Designing a minibinder for FliL

The target is the flagellar protein FliL from Botrimarina.

Target sequence: MLSPAIHRLTLSAALAVIALGLPGCYNGEKLVEQVRKRAIRTRMDEVSLGSFRVTLPPSAETGDMTELDLEVYGEALRYRTSKLKRELKEKSFLIGDRTLRTLRQIQPEDLLDPDLAEIRQRLLEAINGVLDDQSIEAIGFNEVRLMRH

Starting binder sequence: SLRLDQVEVWVRRIGGRAYAELYLAGFRPSADDAGLIARFATFAELEAYARREGILAPDENPHLIIKPYREDPDA

Every structure and binding effect described here is inferred by computation, and none has been observed in an experiment.

1. A candidate carrying A18Y, E47D, L64Y and R70Q is predicted to bind about as well as the starting design, our first incumbent. True or false? False; it is predicted to bind worse. In the incumbent, the binder's Ala18 rests on the target's Pro114 and Asp115, and its Leu64 makes a backbone hydrogen bond to Leu146. Binder residues Glu47 and Arg70 form salt bridges with the target's Arg148 and Glu46, respectively. The candidate has no reliably modelled pose, so we cannot tell which mutation does the harm.

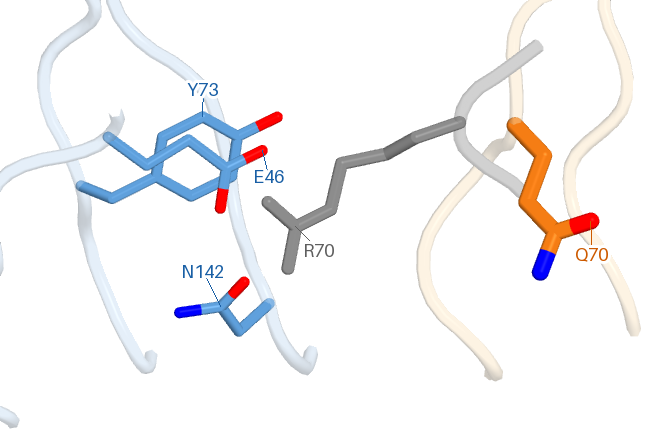
R70Q near the target's Glu46, Tyr73 and Asn142, with the old side chain gray, the new one orange and target residues blue. These views use one predicted model apiece and draw its polar contacts as dashes; only those that persist from model to model count as bonds in the text.

2. Is binding lost with F43L? No, the prediction is a large gain. Position 43, in the binder's first helix, lies against the target's Pro114 with either side chain, while the binder's Ala18 loses touch with that proline. The contacts alone do not explain the gain, but leucine may fit this spot more comfortably than a broad, rigid ring. This candidate becomes the incumbent.

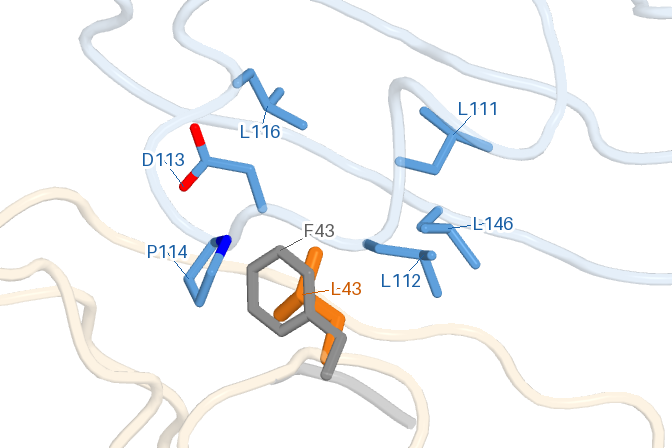
F43L beside the target's Leu111 to Pro114, Leu116 and Leu146.

3. After H63F, how well does this binder bind? Probably less well than before, by the prediction. His63, on the binder's fourth strand, sits against the target's Met147. Phenylalanine keeps that contact and also reaches Arg145. An oily ring would seem a good partner for methionine, so the contacts leave the decline unexplained, and histidine stays.

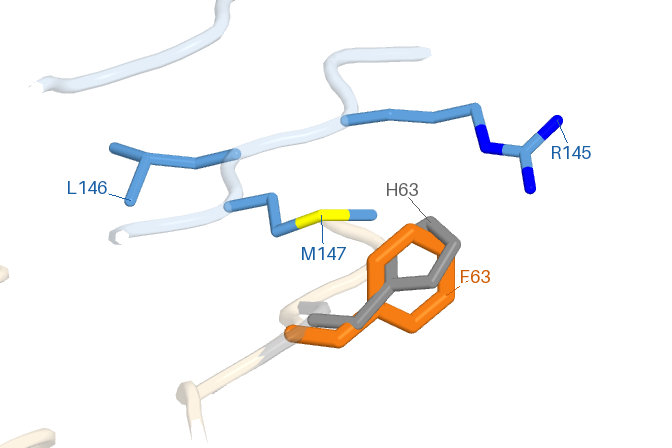
H63F beside the target's Arg145, Leu146 and Met147.

4. What does I65E do to binding? It greatly weakens predicted binding. The binder's Ile65, on the same strand, lies across the target's Glu143 and Arg145. Glutamate forms a salt bridge with the arginine but also brings its negative charge close to Glu143. That repulsion, with the loss of a hydrophobic side chain well suited to a strand, probably outweighs both the bridge and a new contact between the binder's Pro68 and the target's Asn142.

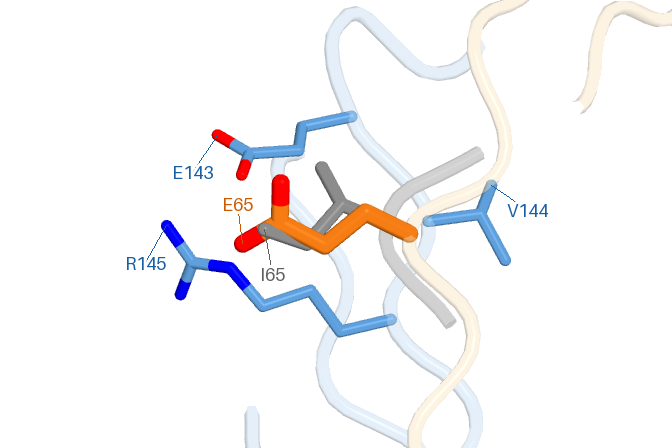
I65E facing the target's Glu143, Val144 and Arg145.

5. The A20I candidate and the incumbent are expected to bind about equally. True or false? False; the candidate is expected to bind worse. Ala20, on the binder's second strand, nestles against the target's Pro114, whereas isoleucine only grazes it. The binder's Leu43 also trades Pro114 for the target's Leu146, and its Thr42 comes away from Leu112. The extra bulk seems to disturb the fit around this target loop, so alanine stays.

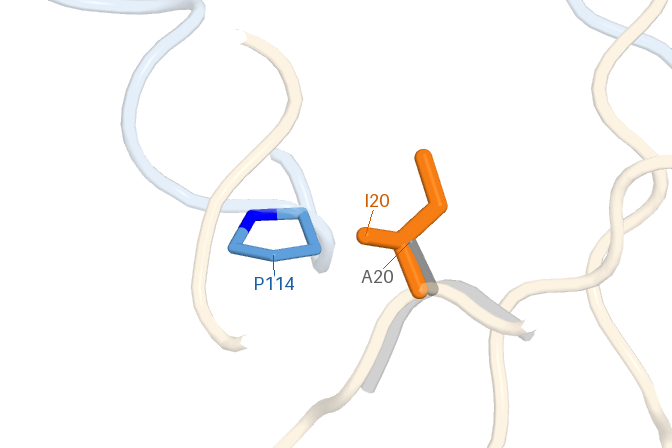
A20I near the target's Pro114.

6. Does K67R cost any binding? No, binding is predicted to improve. Lys67, on the binder's fourth strand, has no lasting contact with the target, and arginine just brushes the target's Glu143. Its longer reach and spread-out positive charge may suit that acidic neighbor, though so faint a contact is thin evidence. The incumbent now carries F43L and K67R.

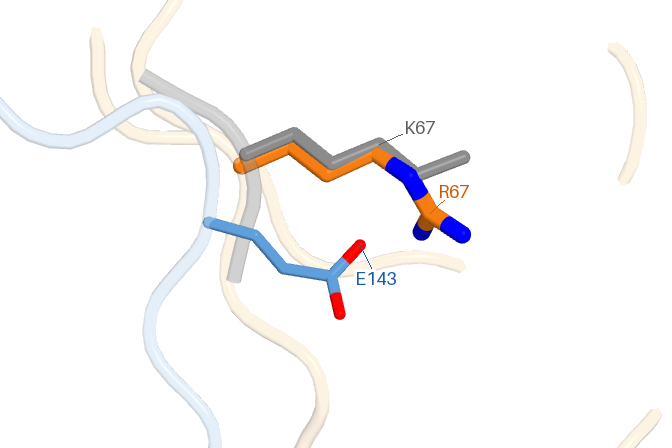
K67R near the target's Glu143.

7. How well does the binder hold on after F27H? Probably about as well as before, according to the prediction. Position 27 is in a binder loop, and neither ring makes steady contact with the target. The binder's Asn61 loses its contact with the target's His149, at no evident cost. With nothing gained, the incumbent stands.

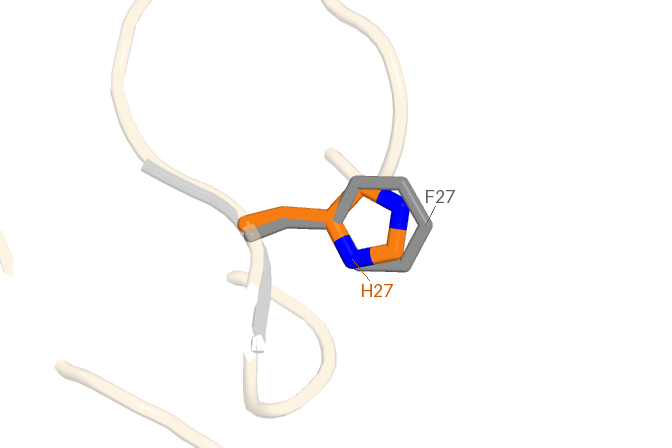
F27H, with no target residue close enough to be drawn.

8. What do R13K, L43M, E47D and I66L together do to binding? They weaken it in the model. The binder's Lys13 preserves the salt bridge to the target's Asp115, and its Leu66 keeps both the backbone bond and the packing with Val144. Met43 retains leucine's backbone hydrogen bond to the target's Leu112 and its contact with Pro114, and adds packing against Leu112. The clearest loss is at binder position 47, where the shorter aspartate gives up the salt bridge to the target's Arg148. That is a plausible cause, but it is not tested alone, and none of these mutations is kept.

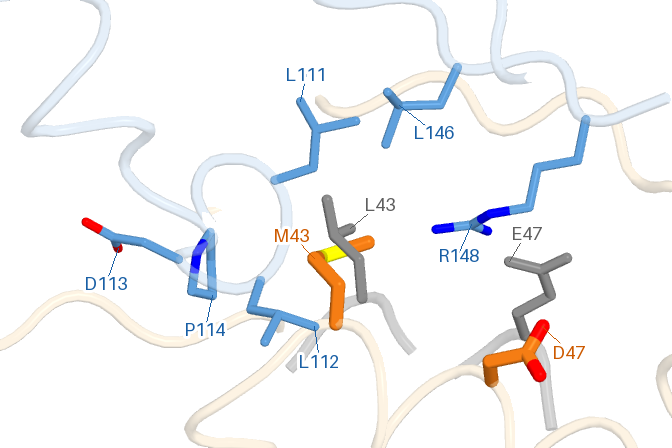
L43M and E47D with the target's Leu111 to Pro114, Leu146 and Arg148.

9. R70T leaves predicted binding about where it was. True or false? False; the candidate is predicted to bind far worse. From a loop beyond the binder's fourth strand, Arg70 forms a salt bridge with the target's Glu46, hydrogen bonds to Tyr73 and Asn142, and leans on the tyrosine. Threonine keeps none of this, presumably because it lacks both the length and the charge. Arginine stays.

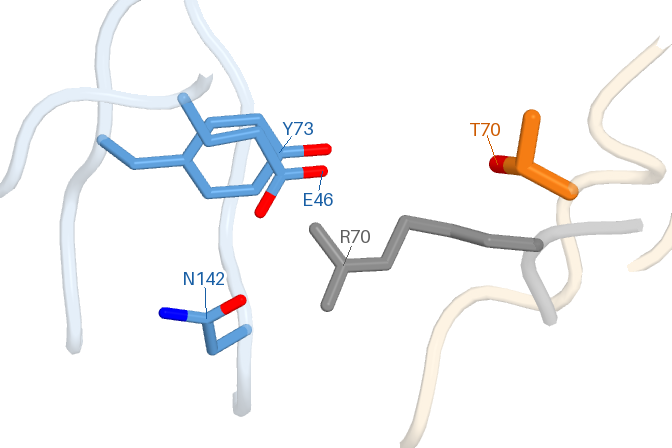
R70T with the target's Glu46, Tyr73 and Asn142.

10. Is binding lost with L64I? Yes, predicted binding declines. Both residues make the same backbone hydrogen bond from the binder's fourth strand to the target's Leu146, so the contacts offer no explanation. Isoleucine branches closer to the backbone and may sit differently within the binder, but that is a guess. The incumbent keeps leucine.

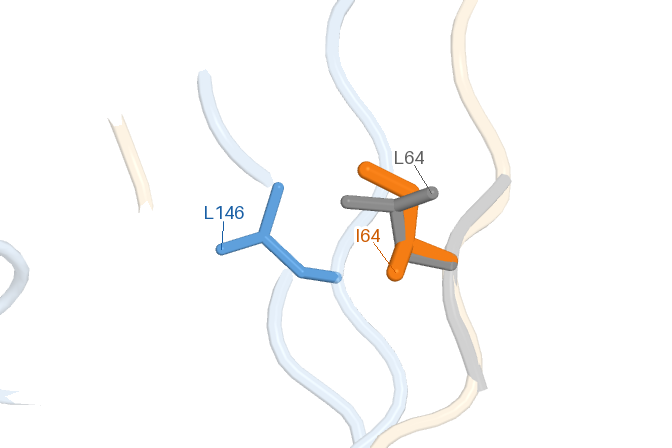
L64I beside the target's Leu146.

11. After L43F, how well is this binder expected to bind? Much less well than before. Restoring the original phenylalanine keeps the contact with the target's Pro114 and brings the binder's Ala18 back against it, but the backbone hydrogen bond to the target's Leu112 disappears. Leucine and methionine both allow that bond, which suggests that the ring keeps the binder's helix from settling against the target loop. Leu43 stays.

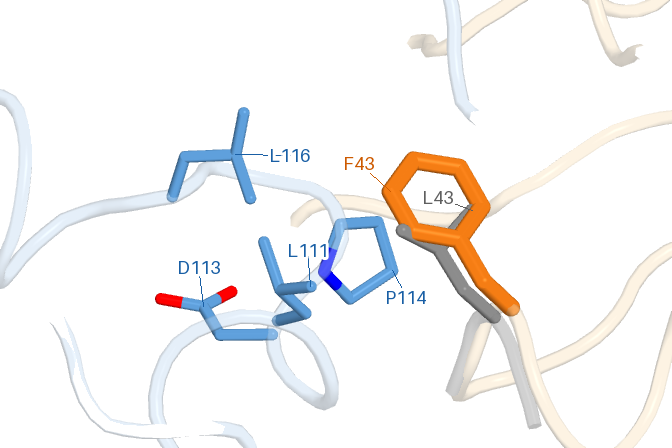
L43F beside the target's Leu111, Asp113, Pro114 and Leu116.

12. What does I66Y do to binding? It sharply weakens predicted binding. The binder's Ile66 packs against the target's Val144 and pairs with it through a backbone hydrogen bond. Tyrosine loses both interactions and barely reaches the target's Asn142. Since leucine preserves them in candidate 8, the likely trouble is a ring too large to fit where the two strands meet. The mutation is dropped.

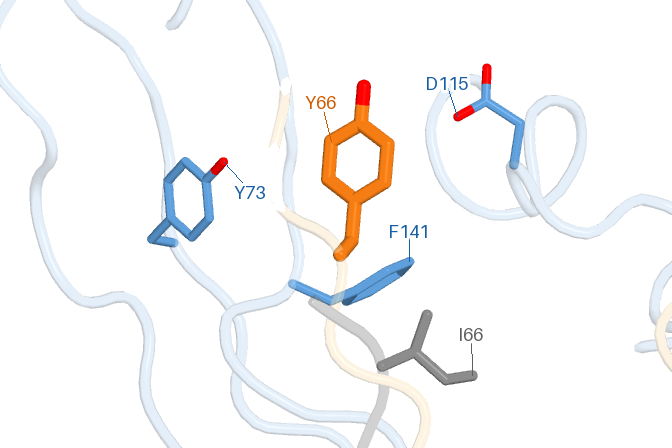
I66Y with the target's Tyr73, Asp115 and Phe141, the old binder overlaid on the new pose.

13. The A18Y candidate matches the incumbent in predicted binding. True or false? False; it falls far short. On the binder's second strand, alanine and tyrosine both touch the target's Asp115. With tyrosine present, however, the binder's Arg13 loses its salt bridge to that aspartate, and its Asn61 leaves the target's His149. The large ring probably crowds out the arginine, so alanine stays. This mutation may also have contributed to the result for candidate 1.

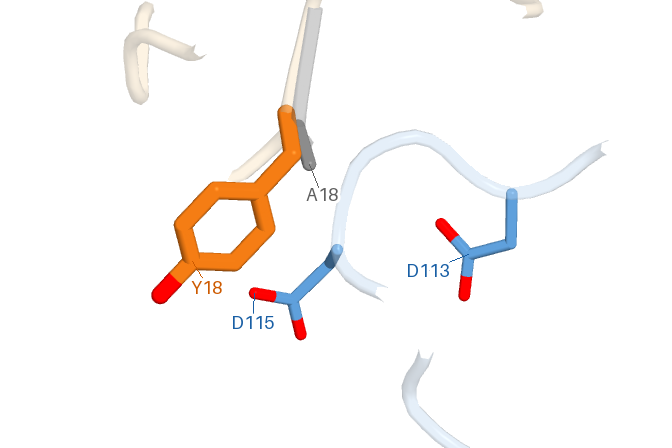
A18Y beside the target's Asp113 and Asp115.

14. Is binding lost with L4R, H63F, L64F and P68E? Yes, the computed loss is large. The binder's Arg4, like the leucine it replaces, makes no steady target contact. Its Phe63 adds the target's Arg145 to the Met147 contact, and its Phe64 keeps the backbone bond to Leu146. Replacing the binder's Pro68 gives up packing on the target's Phe141 for hydrogen bonds to Tyr73 and the Phe141 backbone, plus a salt bridge to Arg120. It also puts a negative charge near the target's Asp115. Burying that charge may cost more than the new bonds repay, but no single mutation can be blamed, and all are discarded.

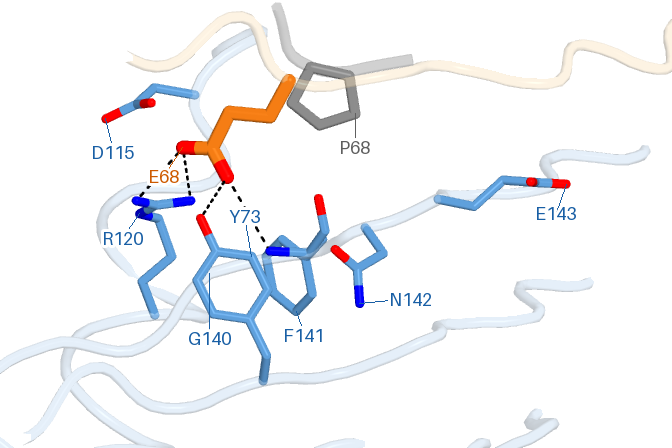
P68E among the target's Tyr73, Asp115, Arg120 and Gly140 to Glu143.

15. After S1M, A50L, P62L and H63F, how well does this binder bind? Probably better than before, by the prediction. Binder positions 1 and 50 have no steady target contact before or after. Leu62, on the binder's fourth strand, keeps proline's backbone bond and packing with the target's Arg148 and adds a hydrophobic contact with Leu146. The binder's Phe63 lies on Met147, as histidine did, while its Asn61 leaves the target's Arg148 and His149. H63F was unfavorable alone in an earlier incumbent, so Leu62 is an appealing explanation, though the credit belongs to the group. All four mutations pass into the new incumbent.

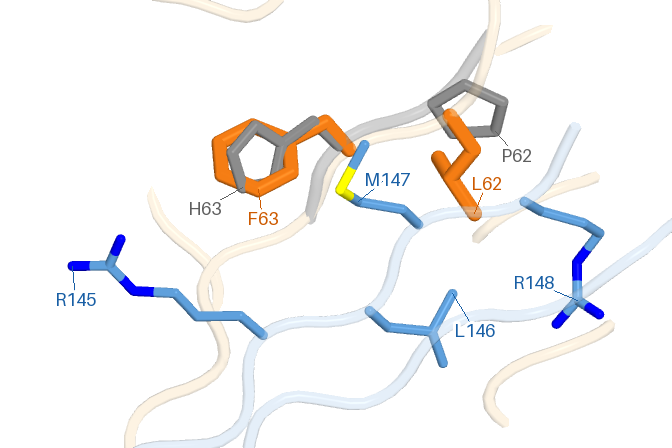
P62L and H63F along the target's Arg145 to Arg148.

16. What does L62N do to binding? It weakens predicted binding. Asparagine keeps the backbone hydrogen bond to the target's Arg148 but loses leucine's packing against both Leu146 and Arg148. The binder's Glu47 gains some packing on that arginine, evidently too little to compensate. Position 62 seems to benefit from a hydrophobic side chain that can reach both target residues, and leucine stays.

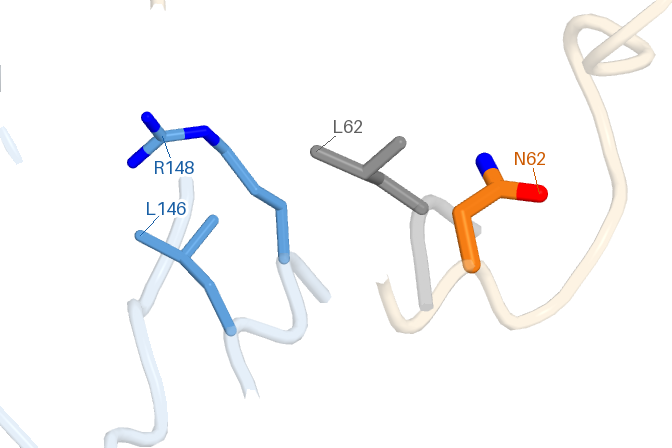
L62N beside the target's Leu146 and Arg148.

The best design overall is candidate 15, which differs from the start by S1M, F43L, A50L, P62L, H63F and K67R. It is predicted to bind far better than the starting design, with a confidently modelled interface.

Final binder sequence: MLRLDQVEVWVRRIGGRAYAELYLAGFRPSADDAGLIARFATLAELEAYLRREGILAPDENLFLIIRPYREDPDA

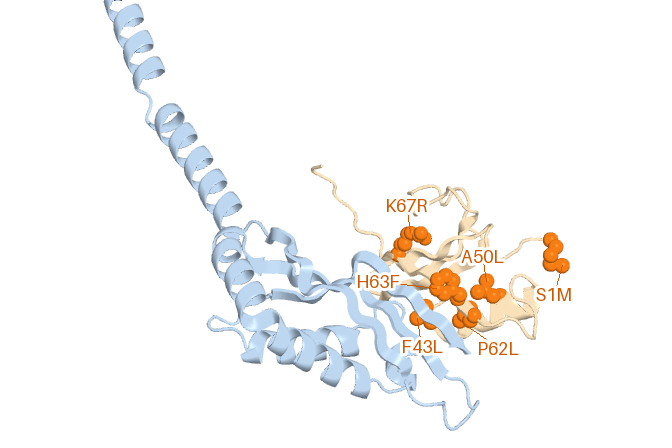
The whole final complex, with the target pale blue, the binder pale orange and the side chains that differ from the start as orange spheres.

What does this target want from a binder? The predictions favor a strand that pairs with the target's own, with binder positions 62, 64 and 66 bonding to the backbone of Arg148, Leu146 and Val144. Along that binder strand they favor leucine at 62 and 64, isoleucine at 65 and 66, and arginine at 67, near the target's Glu143. The binder's Pro68 rests on Phe141, while its Phe63, against Met147, is supported only in combination with other mutations.

Around the target's loop near Pro114, the predictions favor a close fit, with leucine at binder position 43 and alanine at 18 and 20. Long charged side chains complete the modelled interface: the binder's Arg70 reaches Glu46, its Arg13 reaches Asp115 and its Glu47 reaches Arg148. Of these, only Arg70 is tested alone.

The predictions argue against aromatic rings at binder positions 18, 43 and 66, extra bulk at 20, an acid at 65, and short polar side chains at 62 or 70. They also caution that a new contact or salt bridge is no gain if it disturbs the fit around it.